Biochemist: The target is a pyridoxamine 5'-phosphate oxidase family protein from Hyphomicrobiales.

Its sequence: MLLNPELAGFITSPVMIIIGTRDDRNKPEIGRCVGSRVVPDTASVEVIISAWQWRRTVDNLLVNGQAAITFVRPSDYACYQVKGRARIRMATASDMDLSQAYIAAVTAALHEQGVLPAMSAVWLTNREAVVAQLSVETVSIKTPGQRAGTVLGVDHGFAAP

The starting minibinder: QLSKEEIAYFLGFDVLYAKFSKKDRRILNRLMALVLMTDDEKKQNKYFKKFKKYVDKLIKKLN

Structure prediction before any mutation:
């Protein structure tokens, strides 16, 4: 199962969320996301993105949906990346509540690591938010160590949780 | 494979990011995207070295 409970807990915790996209000419664009959730009983992850701040990234997702989303815990740099195809939807009031809670939590987590809230606020806007609904095709462990770069794919050859 | 220290460097430069110019931030964003989206270890390490070299140059310009 690609999104086992441990990974789902990590994705929805106060981690840094970085999304990478590309246009049809393979020109890369990055964005920072301001909220995440795992869709229960699916291999789907939702992330919240400001179309105001990350217009090119959102435009790429609208054109081809190609995305790599990297989640990093600030305290120890535990890191996972998910890749797949995303579809964009409008953010609801519930999504905005999730985003506000995420921003508060990740601001506090970064502050514990010495990053002042005024500095992290540069990346943590939810103005004109949209939601990228990613159908996860691969999960990669990017945490430094022996398992770095391990790919958990769609073949389902791994032991079930 | 990037070390824990290298990942910390890459993801922890956010404190300085706001001080860089719009042009420099665009270059750094593209290098970051290349590092994060590349699966090949040699290419990933090459992009990370370019990223670090660029950031180090910008830090020297900050007084």
């Amino acid at each position: 199962m690609l999104l086992n409970p441990e990974l789902a807990g990590f994705i929805t915790s106060p981690v840094m969320i970085i999304i990478g996209t590309r246009d049809d000419r393979n020109k890369p664009e990055i964005g920072r996301c301001v909220g995440s959730r795992v869709v229960p009983d699916t291999a789907s992850v939702e992330v919240i993105i400001s179309a105001w701040q990350w217009r090119r990234t959102v435009d790429n997702l609208l054109v081809n949906g190609q995305a790599a989303i990297t989640f990093v815990r600030p305290s120890d740099y535990a890191c996972y990346q998910v890749k797949g195809r995303a579809r964009i939807r409008m953010a609801t009031a519930s999504d905005m509540d999730l985003s506000q809670a995420y921003i508060a939590a990740v601001t506090a987590a970064l502050h514990e690591q010495g990053v002042l809230p005024a500095m992290s606020a540069v990346w943590l806007t939810n103005r004109e938010a949209v939601v990228a609904q990613l159908s996860v095709e691969t999960v990669s462990i990017k945490t430094p160590g022996q398992r770095a770069g391990t790919v958990l794919g769609v073949d389902h050859g791994f032991a079930a949780p | 494979q990037l070390s824990k220290e290298e990942i910390a460097y890459f993801l922890g430069f956010d404190v300085l990011y706001a001080k860089f110019s719009k042009k420099d931030r665009r270059i750094l964003n593209r290098l970051m995207a290349l590092v994060l989206m590349t699966d090949d270890e040699k290419k990933q390490n090459k992009y990370f070295k370019k990223f670090k070299k660029y950031v180090d140059k910008l830090i020297k310009k900050l007084n």

Structural biologist: Nothing here is measured in a lab; a prediction model supplies both the structures and the verdict on each mutation.

Biochemist: What does D14Y+A33V do to the binder?

Structural biologist: It comes out behind in the prediction. The first helix trades an acid for an aromatic ring, and the second gains a branched side chain. Neither this variant nor the start docks convincingly, so contacts offer no explanation. The start remains the parent.

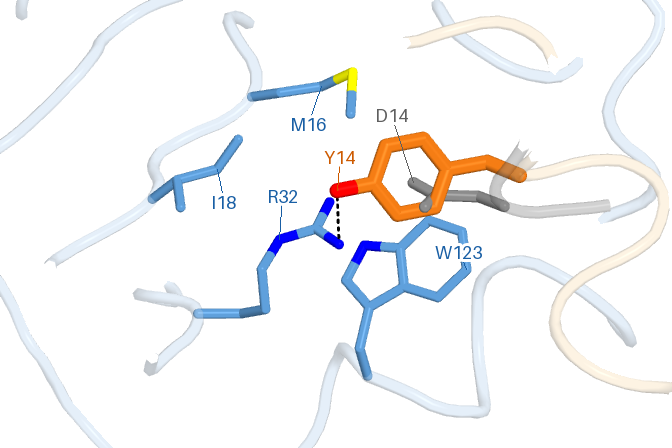
D14Y near target M16, I18, R32 and W123, with the old side chain gray, the new one orange and target residues blue. In every panel, a dashed line is a polar contact in that particular model; the text goes by what most predictions agree on, which may be fewer bonds.

Biochemist: And M37L, in the second helix?

Structural biologist: The calculation sees little difference. One hydrophobic side chain replaces another, the binder's placement stays uncertain, and the parent stands.

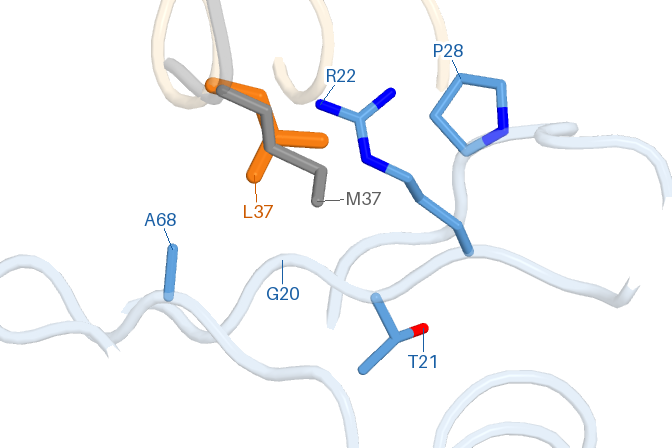
M37L with target G20, T21, R22, P28 and A68.

Biochemist: How about Y17K+N29V?

Structural biologist: That pair is disfavored and dropped. It swaps a ring for a positive charge in the first helix and an amide for a hydrophobe in the second, but there is no reliable complex to interpret.

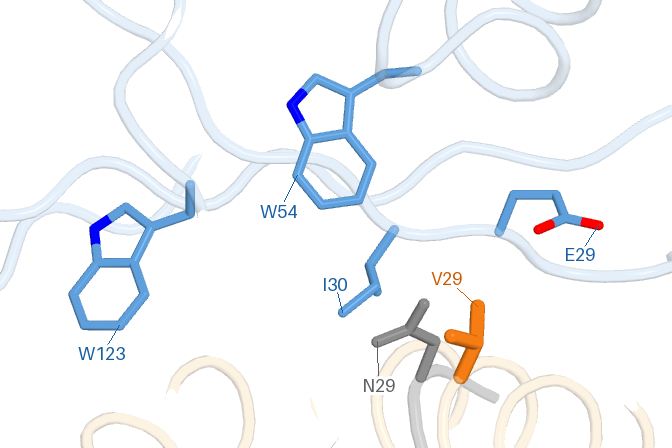
N29V with target E29, I30, W54 and W123.

Biochemist: What comes of L2T+G12P?

Structural biologist: It finishes about level, so the parent stays. Position 2 is in a loop, and 12 is in the first helix. Proline usually strains a helix, but with neither design settled on the target, the tie says little about tolerance.

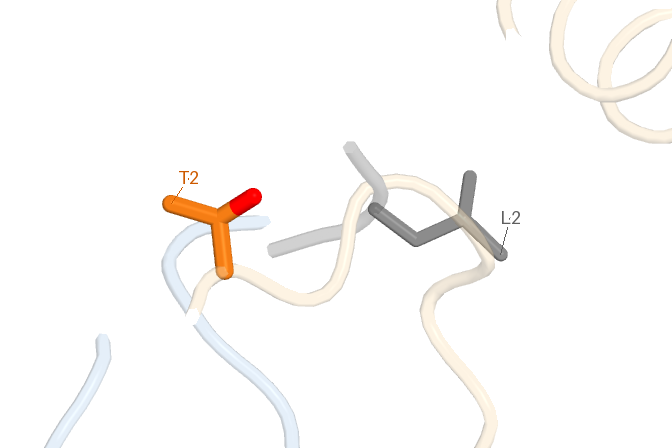
L2T, with the old binder laid onto the new pose and no target residue near enough to draw.

Biochemist: Next is D14A+R30Q.

Structural biologist: This comes out far ahead and becomes the parent. A defined complex appears: binder A14 lies against target W123 and hydrogen-bonds to it through its backbone, while binder Q30 rests on target P28. Alanine suits a helix and plausibly fits beside tryptophan better than an acid that needs water. With both mutations arriving together, though, the credit is unassigned.

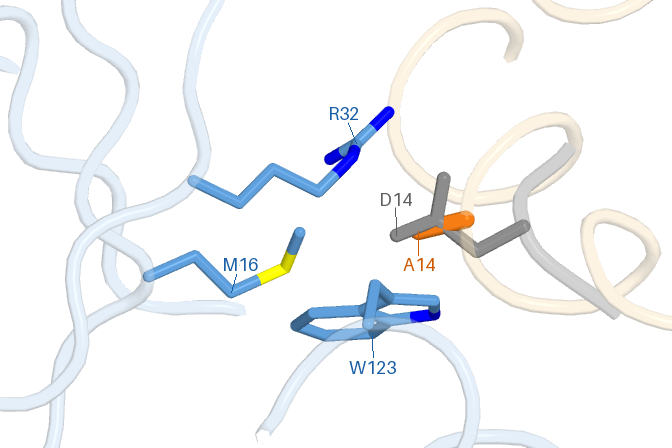
D14A with target M16, R32 and W123.

Biochemist: On that parent, what about N29F+K43F?

Structural biologist: The calculation strongly disfavors it. Binder N29 touches target I30 in the parent, whereas K43, in the third helix, has no consistent partner. With both phenylalanines, the docking becomes unreliable. A ring might crowd position 29, or the change at 43 might disturb the binder itself.

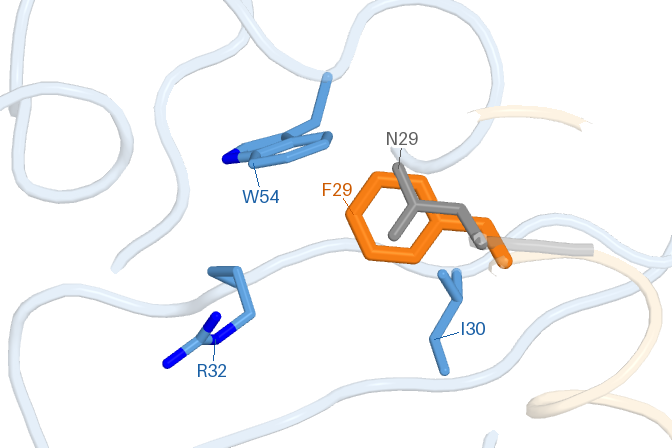
N29F with target I30, R32 and W54.

Biochemist: What does L11I do?

Structural biologist: It comes out ahead and is carried forward. In the first helix, leucine touches target M16, P74 and Y77; isoleucine keeps P74 and Y77 and lets go of M16. Elsewhere, binder M37 gains contact with target R22. The two side chains are isomers, so I infer a benefit from shape, perhaps a subtle reseating of the binder.

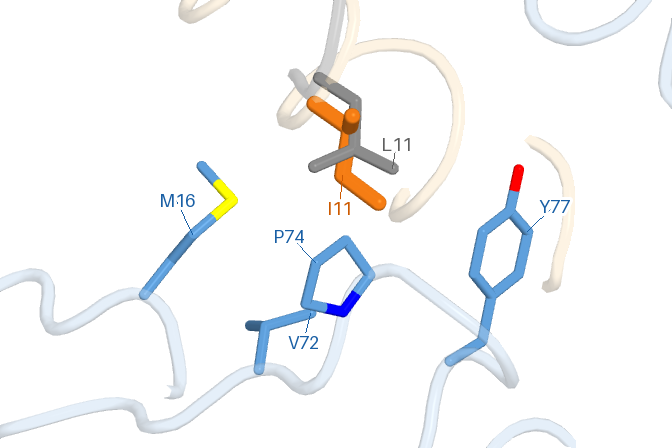
L11I with target M16, V72, P74 and Y77.

Biochemist: And K4R, near the beginning of that helix?

Structural biologist: The prediction is essentially unchanged, and the mutation isn't kept. Lysine lies along target Y77, P144 and V151; arginine retains Y77 and P144. Either long, positive side chain seems able to cover that ring and proline.

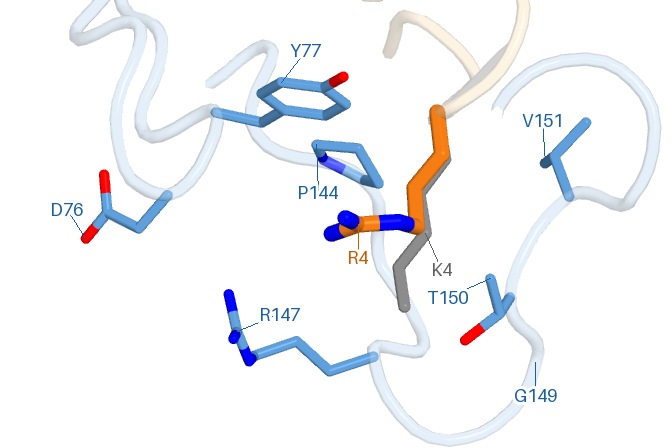
K4R with target D76, Y77, P144, V151 and their neighbors.

Biochemist: How does M32D+L34M fare?

Structural biologist: It falls far behind. In the parent's second helix, M32 sits against target I18 and I30, and L34 against target P28. The variant has no dependable placement. An acid facing two isoleucines is my suspect, but this round can't separate the mutations.

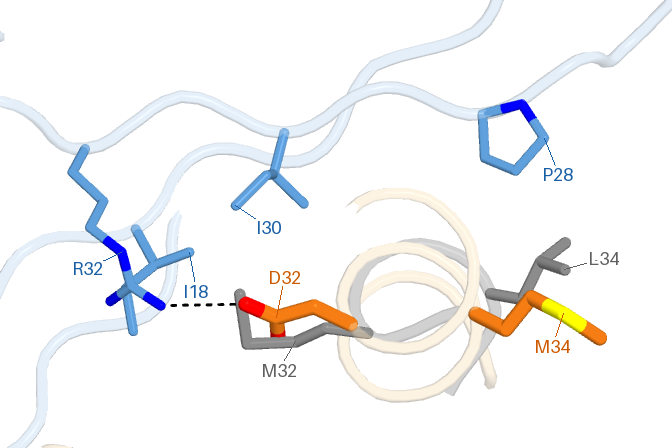
M32D+L34M with target I18, P28, I30 and R32.

Biochemist: What about I7M+A33H?

Structural biologist: It is heavily disfavored. Binder I7 normally nestles against target Y77 and P144, and binder A33 against target I30. After the swap, the model can't place the binder with confidence. Histidine may be too bulky, or methionine may fit less snugly than isoleucine.

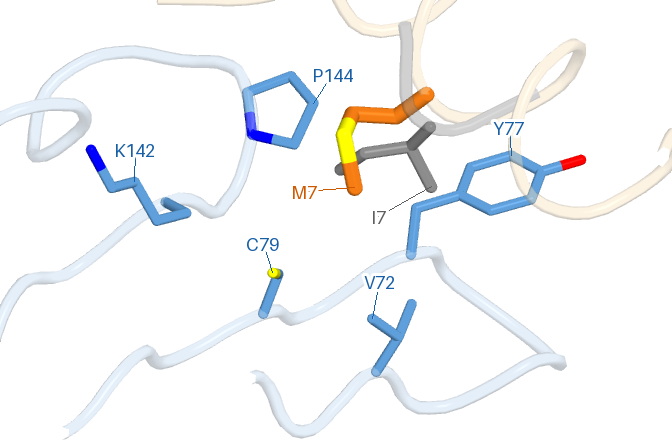
I7M with target V72, Y77, C79, K142 and P144.

Biochemist: What happens with M32E?

Structural biologist: The prediction puts it far behind the parent. Glutamate keeps target I30 and forms a salt bridge with target R32, but loses target I18. Binder L2 also loses its backbone hydrogen bond to target K142, and binder Y17 and A18 part from target W123 and M119, respectively. The charge pair apparently can't replace methionine's hydrophobic fit.

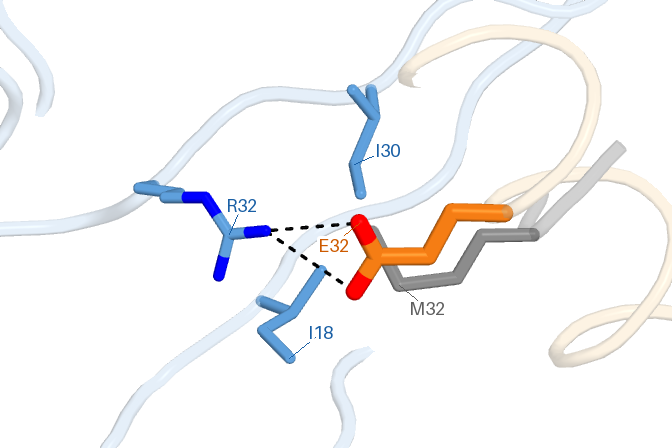
M32E with target I18, I30 and R32.

Biochemist: And I11V?

Structural biologist: Valine is disfavored, so isoleucine stays. It keeps target Y77 but exchanges P74 for M16, and binder Q30 comes away from target P28. Both side chains branch near the backbone, so the missing carbon probably matters for filling this spot.

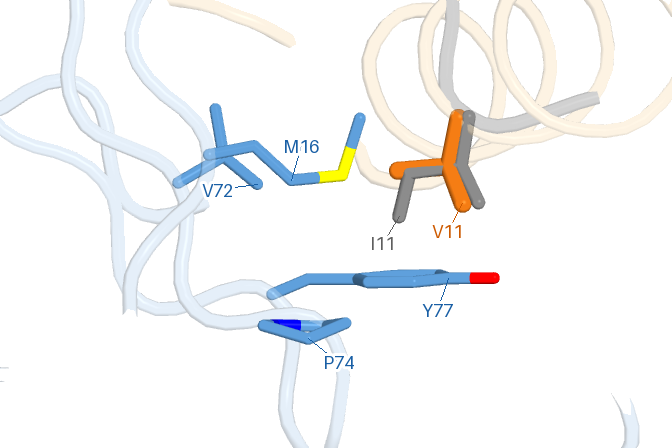
I11V with target M16, V72, P74 and Y77.

Biochemist: What does L36A do in the second helix?

Structural biologist: It comes out a long way behind. Leucine covers target I18 and T70 on the strands, while its backbone hydrogen-bonds to target Q81. With alanine, no trustworthy complex remains. Since alanine could still offer that backbone bond, the lost hydrophobic bulk is the likely cause.

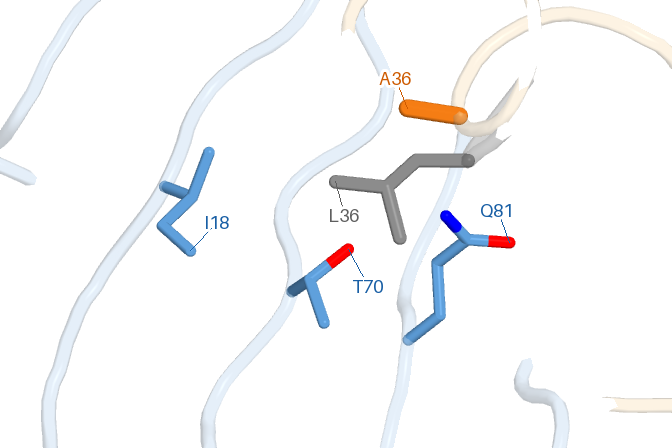
L36A with target I18, T70 and Q81.

Biochemist: What about M32D alone?

Structural biologist: It too is strongly disfavored. Methionine's contacts with target I18 and I30 give way to an uncertain docking, so aspartate does that damage without L34M. A short, charged side chain presumably pays to shed water and covers little of the hydrophobic patch.

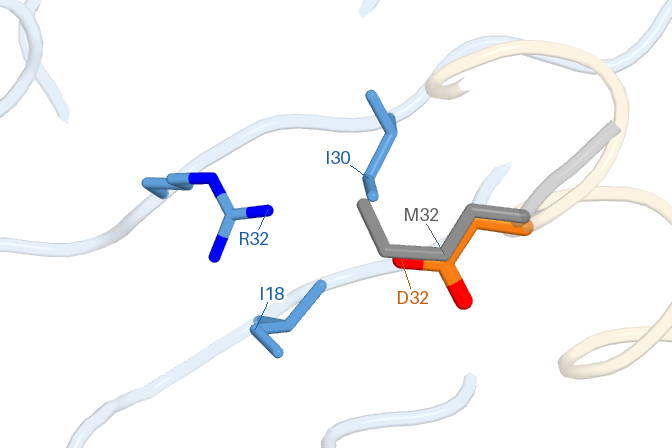
M32D with target I18, I30 and R32.

Biochemist: How does K4R+N29E do?

Structural biologist: The calculation favors it, making it the new parent. Binder R4 again keeps target Y77 and P144 without V151. Binder E29 retains asparagine's contact with target I30 and also reaches target W54, while binder A33 gains target P28. Because K4R alone is neutral on the same parent, the longer glutamate probably drives the gain, though the two could cooperate.

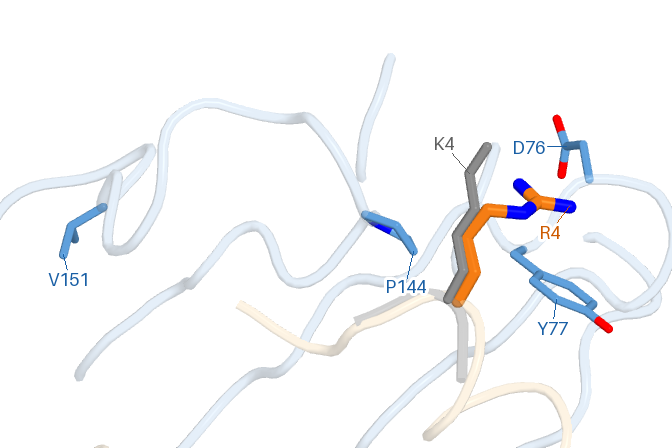
K4R with target D76, Y77, P144 and V151.

Biochemist: And M32E on this parent?

Structural biologist: It comes out behind, by less than before. Glutamate again holds target I30, pairs with target R32 and gives up target I18. Binder E29 also loses target W54. Glutamate's reach may explain why it stays docked where aspartate doesn't, yet methionine is still preferred.

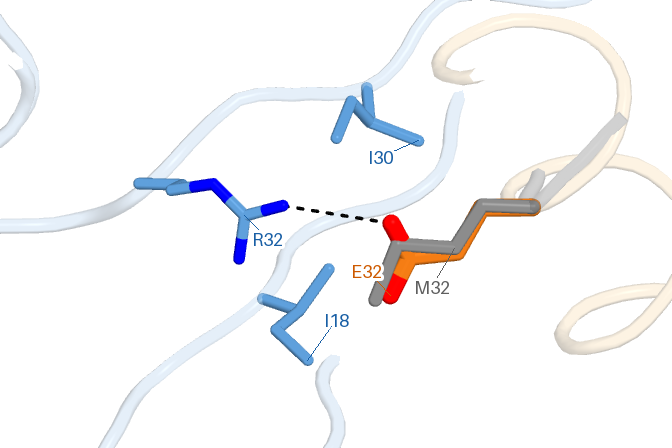
M32E with target I18, I30 and R32.

Biochemist: What comes of Q30R+M37L?

Structural biologist: It roughly ties, and the parent stays. Arginine keeps glutamine's contact with target P28, touches target K27 and forms a salt bridge with target E29. It also sits near the positive charges of target K27 and R56, which may cancel the benefit. Leucine keeps target G20 and touches R22, but lacks methionine's contact with target T21 and its backbone hydrogen bond to target K83. Since arginine is tolerated here, D14A may be the more important half of D14A+R30Q.

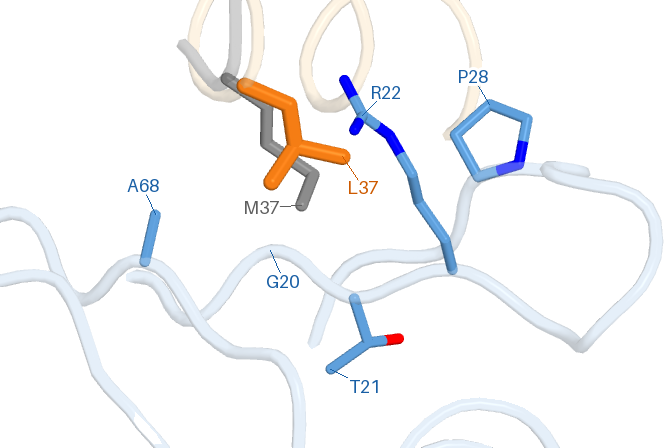
M37L with target G20, T21, R22, P28 and A68.

Biochemist: And I7R+M37F?

Structural biologist: That lands far behind, with no credible docking. The parent has I7 against target Y77 and P144, and M37 against target G20 and T21. A charge at the first site or a rigid ring at the second could be responsible.

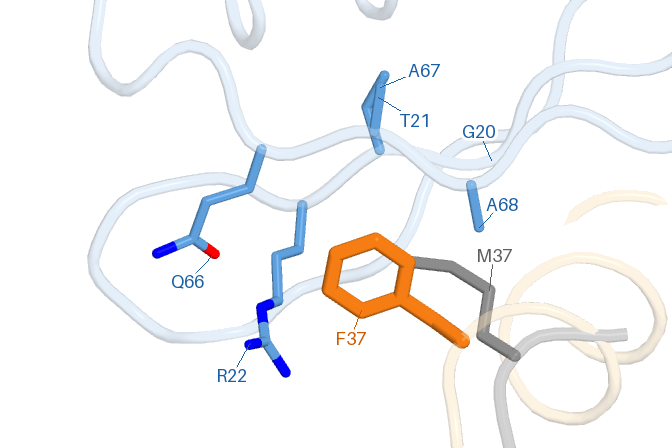
M37F with target G20, T21, R22, Q66, A67 and A68.

Biochemist: What about V15A+R25Q?

Structural biologist: The calculation disfavors it by a wide margin. Binder position 15 still touches target V115, while position 25 loses its faint contact with target V122. Binder A33 gains target I30, but binder A18, Q30 and L36 lose target M119, P28 and T70, respectively. Both helices seem to shift, though the local contacts don't explain so large a drop.

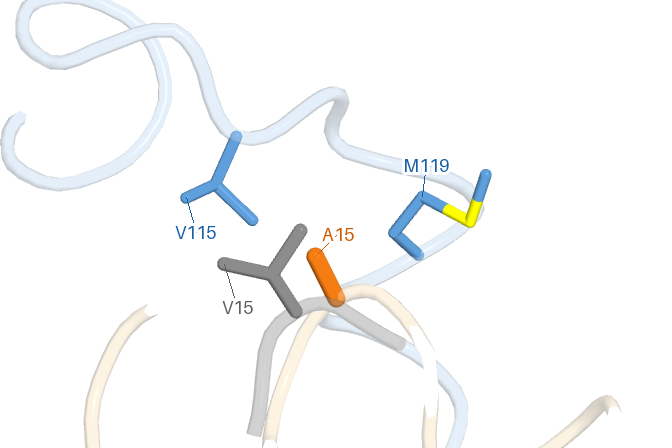
V15A with target V115 and M119.

Biochemist: Which design is best overall?

Structural biologist: The parent carrying K4R+L11I+D14A+N29E+R30Q, which is far ahead of the start and has a confidently predicted interface.

Its sequence: QLSREEIAYFIGFAVLYAKFSKKDRRILEQLMALVLMTDDEKKQNKYFKKFKKYVDKLIKKLN

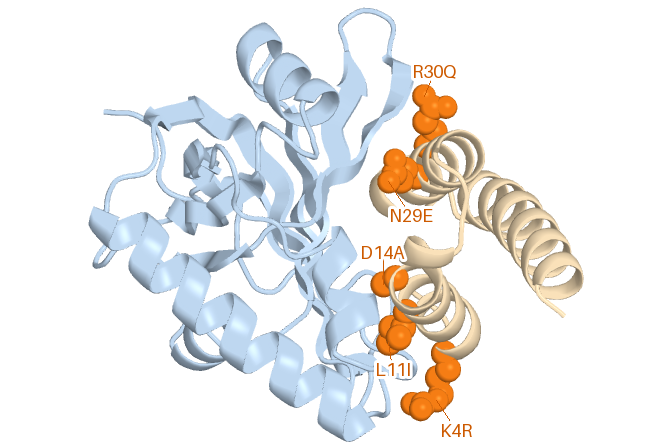
The final complex, with the target pale blue, the binder pale orange and side chains that differ from the start as orange spheres.

Biochemist: So what does this target want from a binder?

Structural biologist: The predictions favor two helices with closely fitted hydrophobic faces. On the first, binder R4, I7, A8 and I11 gather around target Y77, with isoleucine preferred over leucine or valine at 11. A small alanine at 14 meets target W123, and binder V15, Y17, A18 and K19 cover the stretch from target V115 to W123.

On the second helix, the clearest preferences are for substantial hydrophobes: binder M32 against target I18 and I30, and binder L36 against target I18 and T70. Binder A33 and L34 meet target P28, binder M37 lies over target G20 and T21, and glutamate at 29 reaches target W54. Polar contacts complete the model, including binder L2's backbone bond to target K142 and salt bridges from binder R26 to target E29 and binder D39 to target K83, though their individual value is untested.

The calculations argue against acids at binder position 32, even with a salt bridge, and against shrinking 11 or 36. Replacing I7, shrinking V15 and putting rings at 29, 33 or 37 also look risky, but that evidence comes only from paired mutations.